Student: The target is the molybdopterin synthase sulfur carrier subunit from Verrucomicrobiota: MEQMPIDIKVNFFSYFRDLTECESTVLHLPQGTNLDQALSVIRQQYPKMERMERSTLAAVDLEYVAKNHILKAGEEISLFPPVQGG

The starting nanobody is: QVQLQESGGGLVQAGGSLRLSCAASGRTDSLHNVGWFRQAPGKEREFVATITLLYGVRYYTDSVKGRFTISRDNAKNTVYLQMNSLKPDDTAVYYCAARTSPRPFSPDPDDYDYWGQGTQVTVSS

This is the structural model for those sequences.
Amino acid sequence: MEQMPIDIKVNFFSYFRDLTECESTVLHLPQGTNLDQALSVIRQQYPKMERMERSTLAAVDLEYVAKNHILKAGEEISLFPPVQGG
Amino acid sequence: QVQLQESGGGLVQAGGSLRLSCAASGRTDSLHNVGWFRQAPGKEREFVATITLLYGVRYYTDSVKGRFTISRDNAKNTVYLQMNSLKPDDTAVYYCAARTSPRPFSPDPDDYDYWGQGTQVTVSS
């Protein structure tokens, strides 16, 4: 008997699409999960992302938030590498 | 070879609103971020907000979250700062700054390559 999970869409940008071989995925996370914990889940599911930890910009609904930000159902995580095309 | 021109500053009562504009010209295709800093008399220039030009990812200093909104219009090469619920502590010269680095943001003014001349915002009580 678990708390109802939340669904969080994750969007991969630029060469992260090549590392993950997808444009997006959906995480099914416990209520109360923060951004840092969600990023850890992403790196576990996509191991090639692990060495990119320090170079990854993560935004929630296209805003940079603190790593302890508590995710809400319907929010989207977007992951950007350090080089953004013009 | 990038020029930044701020506009929209002025005098406003506490609780009021202003919208600042930053128009960019020249080699604007080299820019990755545009943001705002401010400097009150006797204080160091401090970071306010920035936006990435490609994807519109925004970042704000804590003291303006919920009151200020940064936005961009890439067709006009213009970045805006909508300032609501202004307080006397917001009084400062506001500077537009642009960054060519591929990193999406920095609060450090030394990381910005181009600067505008500044526009005065004065909030009276």
């Amino acid at each position: 008997m678990e708390q109802m999970p939340i669904d969080i869409k994750v969007n991969f940008f630029s060469y992260f699409r090549d590392l993950t071989e997808c444009e997006s995925t959906v995480l099914h996370l416990p209520q109360g999960t923060n951004l840092d914990q969600a990023l850890s889940v992403i790196r576990q599911q996509y191991p090639k992302m692990e060495r990119m930890e320090r170079s990854t910009l993560a935004a929630v609904d296209l805003e940079y938030v603190a790593k302890n930000h508590i995710l809400k159902a319907g929010e989207e995580i977007s992951l950007f590498p350090p080089v953004q095309g013009g | 070879q990038v020029q930044l021109q701020e506009s929209g500053g002025g005098l406003v009562q506490a609780g009021g609103s202003l919208r600042l504009s930053c128009a960019a010209s020249g080699r604007t295709d080299s820019l990755h971020n545009v943001g705002w800093f401010r400097q009150a008399p006797g204080k160091e220039r401090e970071f306010v907000a920035t936006i990435t030009l490609l994807y519109g990812v925004r970042y704000y200093t804590d003291s303006v979250k919920g009151r200020f909104t940064i936005s961009r219009d890439n067709a006009k090469n213009t970045v805006y700062l909508q300032m609501n619920s202004l307080k006397p502590d917001d009084t400062a010269v506001y500077y537009c700054a642009a960054r060519t680095s591929p990193r999406p943001f920095s609060p450090d003014p030394d990381d910005y390559d181009y600067w505008g001349q500044g526009t005065q915002v004065t909030v009276s009580s």

Tutor: Every structure and outcome here is a computational prediction, and none comes from a laboratory measurement.

Student: Numbering each chain sequentially, how would binding shift if the binder took on leucine in place of Val57?

Tutor: It is predicted to weaken. Val57, in CDR2, rests against the target's Leu62, Glu63 and Phe80, while the leucine variant has no dependable placement. Valine branches next to the backbone, which may suit this spot better. The starting design remains the template, our best so far.

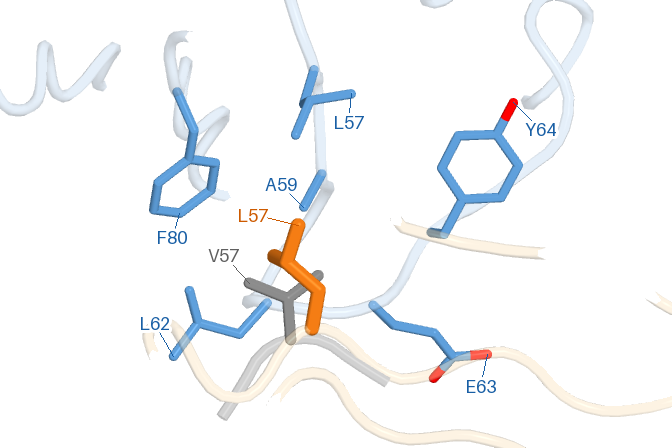
Leucine in place of binder Val57 near target Leu62, Glu63 and Phe80, with the old side chain gray, the new one orange and target residues blue. Throughout, dashed lines are the polar contacts of just the one model drawn; the text follows the consensus of the predictions, so the two can differ.

Student: With tryptophan in place of Tyr55 and asparagine in place of Gly56, would the binder bind less well than the template?

Tutor: Yes, less well, by the prediction. Tyr55 lies against the target's Phe13 and Phe80, and Gly56 grazes its Leu62. The variant's position is uncertain. Either larger residue could crowd this part of CDR2, and neither is kept.

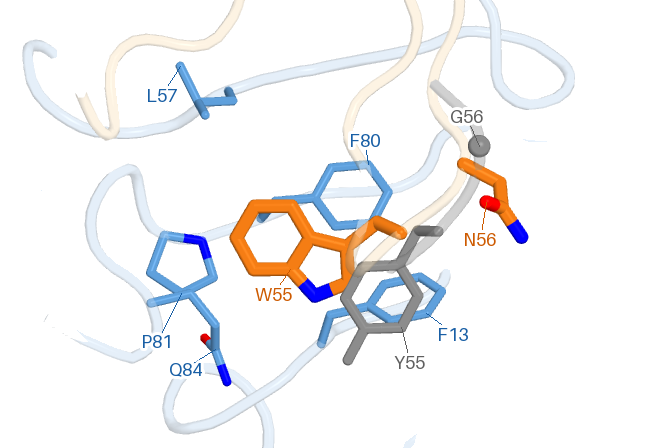
Tryptophan and asparagine at binder positions 55 and 56, with target Phe13, Phe80 and Gln84.

Student: What do tyrosine in place of Pro102 and aspartate in place of Arg103 do to affinity?

Tutor: They leave predicted affinity about where it is. In CDR3, Pro102 touches the target's Val83, and tyrosine keeps that contact while reaching Gly85. Neither residue at 103 engages the target steadily. The extra reach brings no evident benefit, so the template stands.

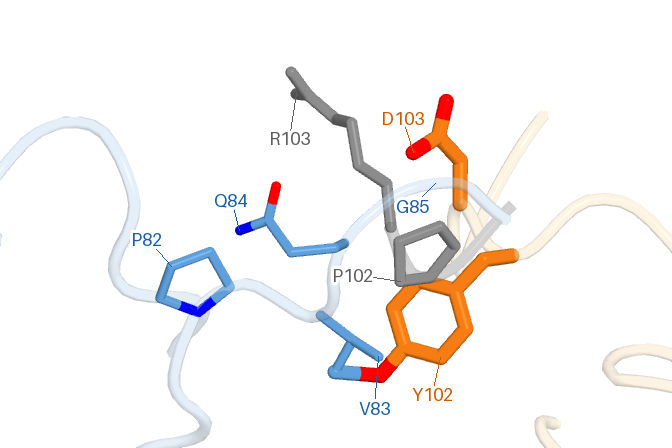
Tyrosine and aspartate at binder positions 102 and 103, with target Val83 and Gly85.

Student: Is valine in place of Tyr59, with tyrosine in place of Pro102, a gain or a loss?

Tutor: A predicted loss, so we drop it. The template sets Tyr59 against the target's Tyr64 and Pro102 against its Val83, but the variant cannot be placed reliably. Since Tyr102 is tolerated in the previous trial, I suspect the missing ring at 59, though that mutation is not isolated.

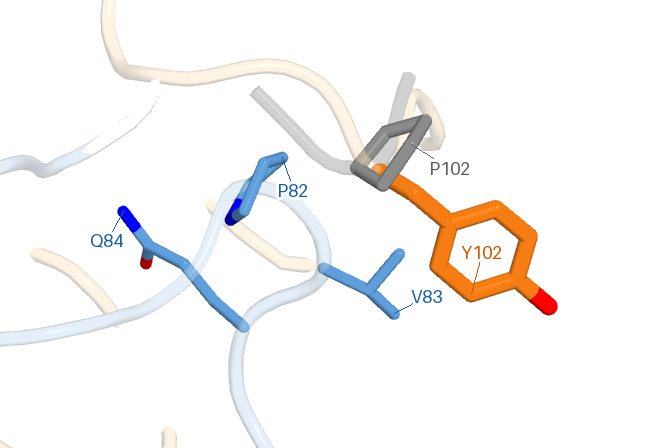
Tyrosine in place of binder Pro102, with target Pro82, Val83 and Gln84.

Student: Is binding enhanced by lysine in place of Tyr55?

Tutor: No, predicted binding is greatly diminished, and no convincing pose emerges. Tyrosine offers a flat ring to the target's Phe13 and Phe80. Lysine offers a flexible chain and a charge, probably a poor match for that oily surface. Tyr55 stays.

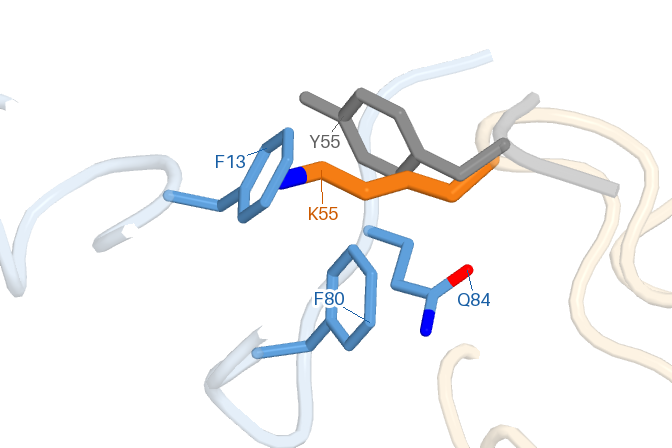
Lysine in place of binder Tyr55, overlaid on the earlier design's pose, with target Phe13 and Phe80.

Student: How would binding respond to histidine in place of Arg58 and asparagine in place of Tyr59?

Tutor: It is expected to weaken. Arg58 touches the target's Leu62 and hydrogen-bonds to the backbone of Asp61 and Leu62, while its own backbone pairs with that of Leu62 and Tyr64. The variant's pose is unresolved. Histidine lacks arginine's reach and asparagine lacks the ring that meets the target's Tyr64, so either could be responsible. We keep neither.

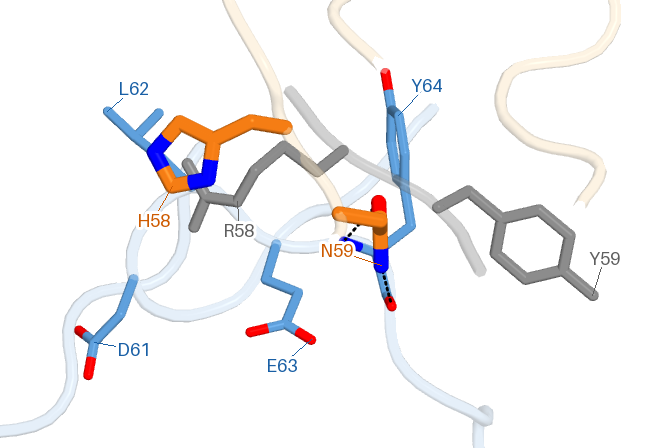
Histidine and asparagine at binder positions 58 and 59, with target Asp61, Leu62 and Tyr64.

Student: Would isoleucine in place of Val57 and tyrosine in place of Pro104 make it bind less well?

Tutor: No, it is predicted to bind better, and this becomes the template. Ile57 retains valine's contact with the target's Phe80, but not with Leu62 or Glu63. Pro104 touches only the target's Leu57, whereas Tyr104 also covers Phe80 and Pro82 and hydrogen-bonds to the Pro81 backbone. A ring with a polar tip plausibly suits that patch, and isoleucine preserves valine's branching, but this trial cannot divide the credit.

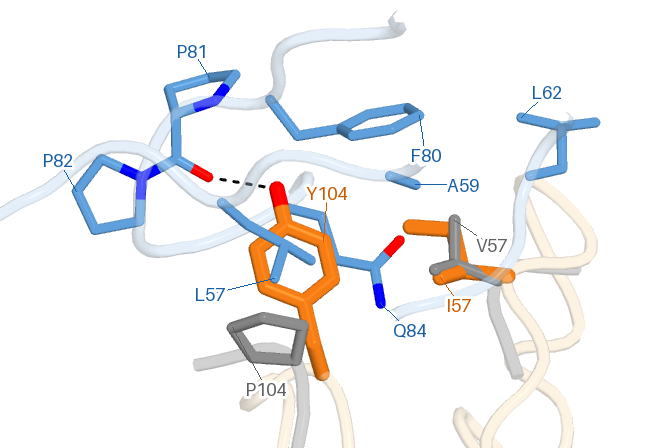
Isoleucine and tyrosine at binder positions 57 and 104, with target Leu57, Phe80, Pro81 and Pro82.

Student: What happens to affinity with glutamate in place of Arg103 and valine in place of Phe105?

Tutor: Computed affinity falls, so both are discarded. Glu103 reaches the target's Val83, which arginine does not steadily touch. Val105 still meets the target's Tyr64, but with less surface than phenylalanine offers. The smaller side chain, or a charge beside a nonpolar residue, might explain it.

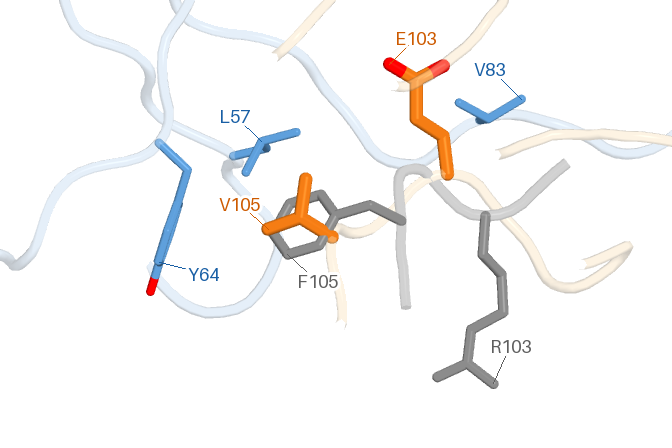
Glutamate and valine at binder positions 103 and 105, with target Leu57, Tyr64 and Val83.

Student: In your view, is aspartate in place of Tyr104 a gain or a loss?

Tutor: Seemingly a loss, going by the prediction. Aspartate touches the target's Leu57 and Tyr64, but gives up Phe80, Pro82 and the hydrogen bond to Pro81. It is probably too short and too polar for this patch. We retain Tyr104.

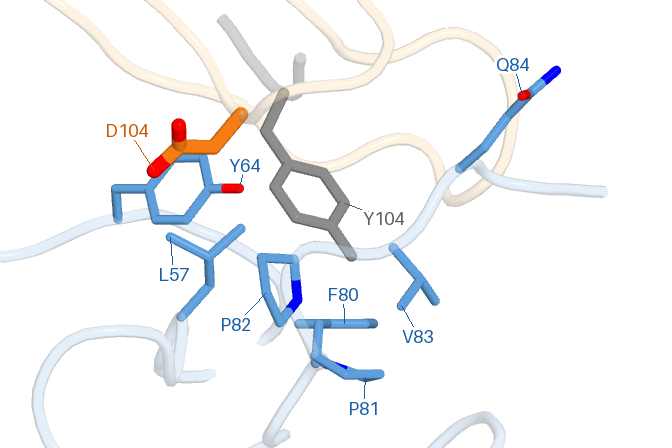
Aspartate in place of binder Tyr104, with target Leu57, Tyr64, Phe80, Pro81 and Pro82.

Student: Does asparagine in place of Thr52 enhance binding?

Tutor: No, modelled binding is essentially unaltered. Thr52, in CDR2, only brushes the target's Gln84, and asparagine makes no lasting contact. Little seems to be at stake in this exchange of small polar residues, and the template is unchanged.

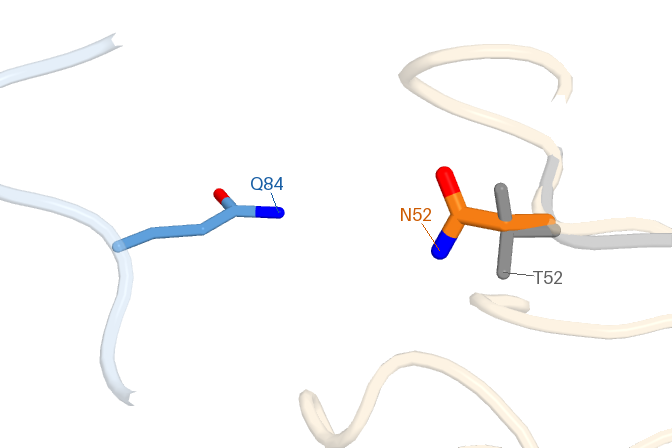
Asparagine in place of binder Thr52, with target Gln84.

Student: How would binding shift with arginine in place of Leu54 and aspartate in place of Arg99?

Tutor: It is predicted to strengthen, and both mutations enter the template. Leu54 in CDR2 skims the target's Gln84, while Arg54 and both residues at 99, in CDR3, lack stable contacts. Elsewhere, the binder's Phe105 picks up the target's Leu57, and Arg58 stops packing against Leu62. The loops may settle differently, but the contacts do not clearly explain the gain.

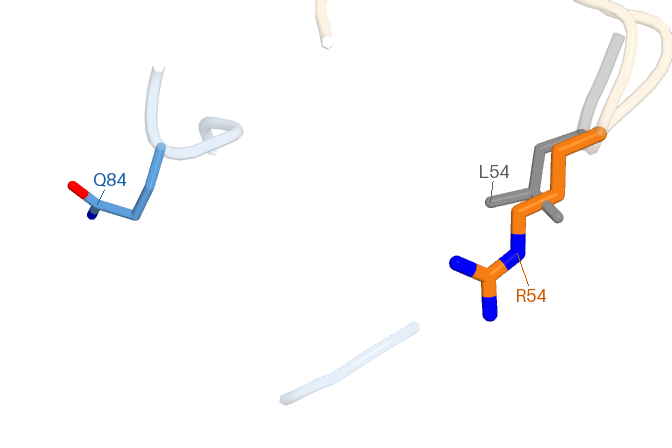
Arginine in place of binder Leu54, with target Gln84.

Student: Would isoleucine in place of Ser30 and aspartate in place of Pro107 bind less well than that template?

Tutor: No, about as well, as computed. Neither position 30 in CDR1 nor 107 in CDR3 holds a contact with the target before or after, which probably explains the indifference. We leave both mutations behind.

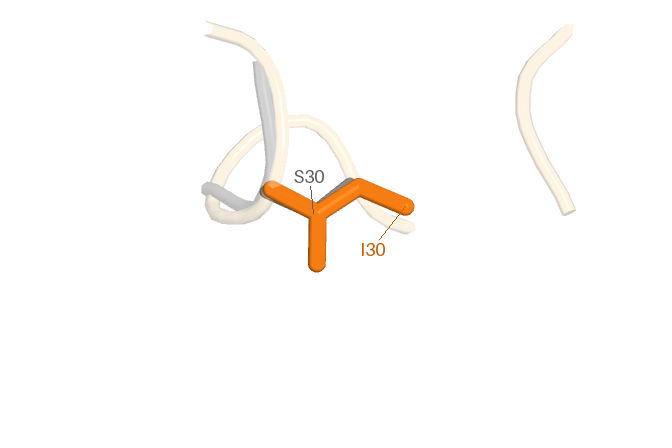
Isoleucine in place of binder Ser30, with no target residue near enough to draw.

Student: What does asparagine in place of Thr52 do to affinity on the current template?

Tutor: This time it raises predicted affinity, and Asn52 is carried forward. Neither residue touches the target consistently, though the binder's Pro102 now regains its contact with the target's Val83. The effect may be indirect. A mutation that is neutral earlier seems to help alongside Arg54 and Asp99, for reasons the contacts leave unclear.

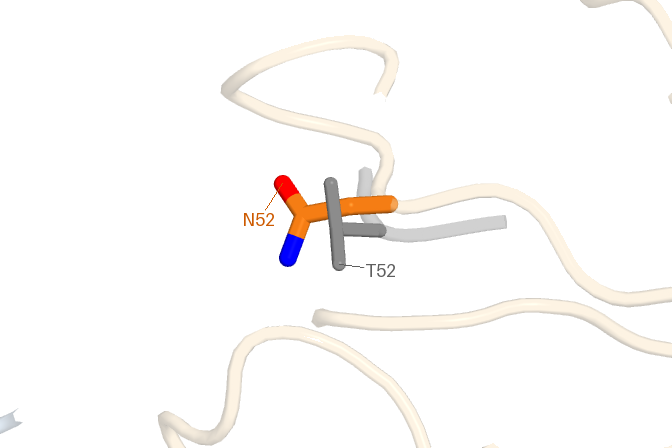
Asparagine in place of binder Thr52, with no target residue close enough to show.

Student: Would you call isoleucine in place of Tyr55, with lysine in place of Tyr104, a gain or a loss?

Tutor: A large predicted loss, with no trustworthy pose. In this template, Tyr55 meets the target's Phe13 and Phe80, while Tyr104 covers its Leu57, Phe80, Pro81 and Val83 and hydrogen-bonds to the Pro81 backbone. Removing both rings probably strips much of the cover from Phe80, although their separate costs are unknown. Both tyrosines stay.

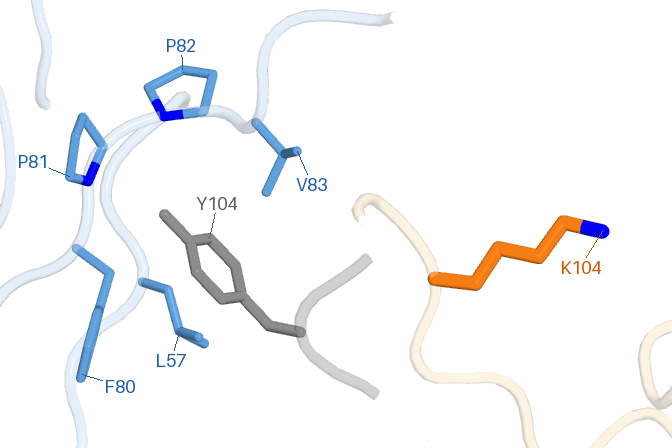
Lysine in place of binder Tyr104, overlaid on the earlier design's pose, with target Leu57, Phe80, Pro81 and Val83.

Student: Is binding enhanced by alanine in place of Gly56 and lysine in place of Ile57?

Tutor: No, it is expected to drop sharply, so the template holds. Gly56 lightly touches the target's Leu62 and Ile57 sits against its Phe80, but the variant finds no settled position. Lysine could bring a charge into nonpolar surroundings, and alanine could restrict a bend that glycine permits.

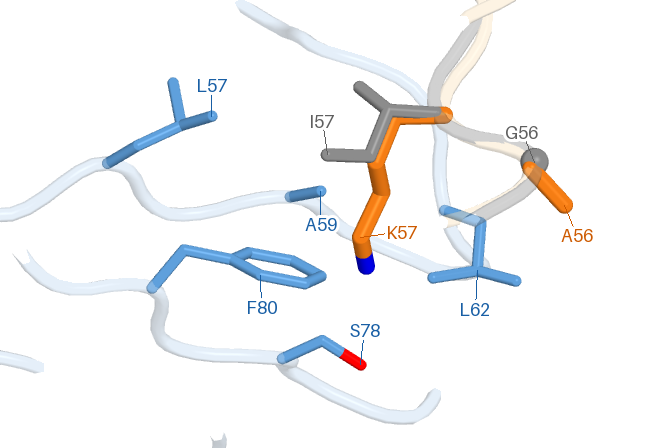
Alanine and lysine at binder positions 56 and 57, overlaid on the earlier design's pose, with target Leu62 and Phe80.

Student: How would binding change with leucine in place of Tyr104?

Tutor: It is predicted to weaken greatly. Leucine keeps the target's Leu57 and Phe80 and reaches Gln84, but loses Pro81, including the hydrogen bond, and Val83. The binder's Pro102 also lets go of Val83. Taken with the aspartate trial, this suggests that being nonpolar is not enough, and that tyrosine's ring, hydroxyl or both matter. Tyr104 remains.

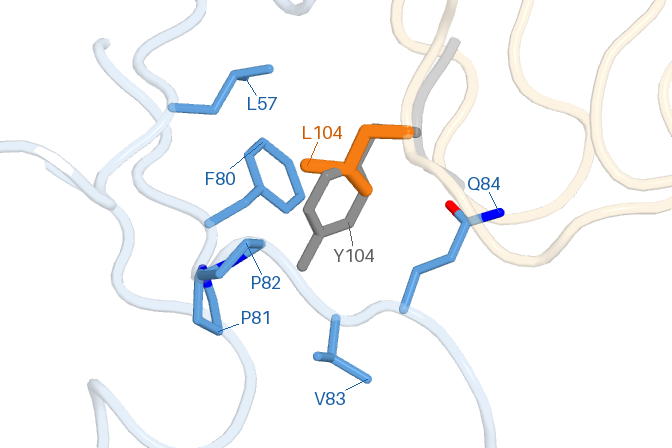
Leucine in place of binder Tyr104, with target Leu57, Phe80, Pro81, Val83 and Gln84.

Student: Would glutamine in place of Gly56 and arginine in place of Pro102 make it bind less well?

Tutor: Yes, far less well in the prediction, and neither is adopted. Gln56, like glycine, hardly reaches the target's Leu62. Arg102 keeps proline's contact with Val83 and adds a backbone hydrogen bond with the target's Gln84. The pose moves: the binder's Asn52 and Arg103 also hydrogen-bond to Gln84, its Ile57 meets Tyr64, and its Phe105 leaves the target's Leu57. The new bonds may come at the expense of a better fit, though neither mutation can be singled out.

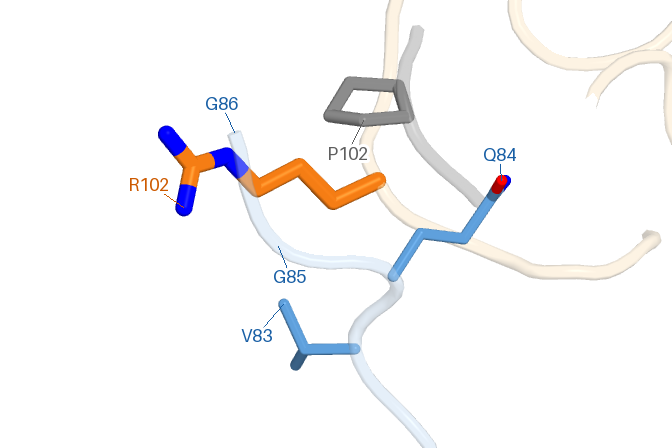
Arginine in place of binder Pro102, with target Val83, Gln84 and Gly85.

Student: Which design comes out best overall?

Tutor: The one carrying Asn52, Arg54, Ile57, Asp99 and Tyr104. It is predicted to bind far better than the starting nanobody, with a confidently modelled interface.

Its sequence is: QVQLQESGGGLVQAGGSLRLSCAASGRTDSLHNVGWFRQAPGKEREFVATINLRYGIRYYTDSVKGRFTISRDNAKNTVYLQMNSLKPDDTAVYYCAADTSPRYFSPDPDDYDYWGQGTQVTVSS

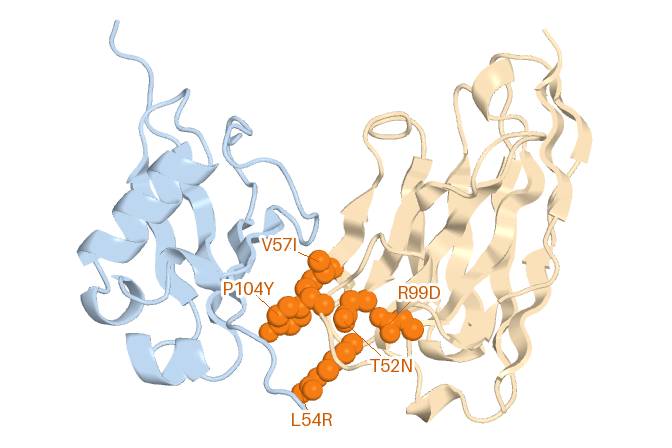
The final complex, with the target pale blue, the binder pale orange and side chains that differ from the start as orange spheres.

Student: So what does this target want from a binder?

Tutor: The predictions favor aromatic and nonpolar cover for the target's strand residues Phe13, Leu57 and Phe80. The binder supplies Tyr55 against both phenylalanines, a branched Ile57 against Phe80, and Tyr104 across the target's Leu57, Phe80, Pro81 and Val83, with a hydrogen bond to the Pro81 backbone.

Along the target's loop from Asp61 to Tyr64, they favor the binder's Arg58 for hydrogen bonds to the backbone, Tyr60 against Glu63, and the rings of Tyr59 and Phe105 against Tyr64. The binder's Pro102 meets the target's Val83, where tyrosine also seems tolerated. Asn52 and the Arg54 and Asp99 pair appear to help without steady contacts of their own.

They argue against charge at binder positions 55 and 104, and against leucine at 57 or 104. Every variant that replaces Gly56 or Tyr59 also fares worse, though always alongside another mutation, so the cautious choice is to keep both.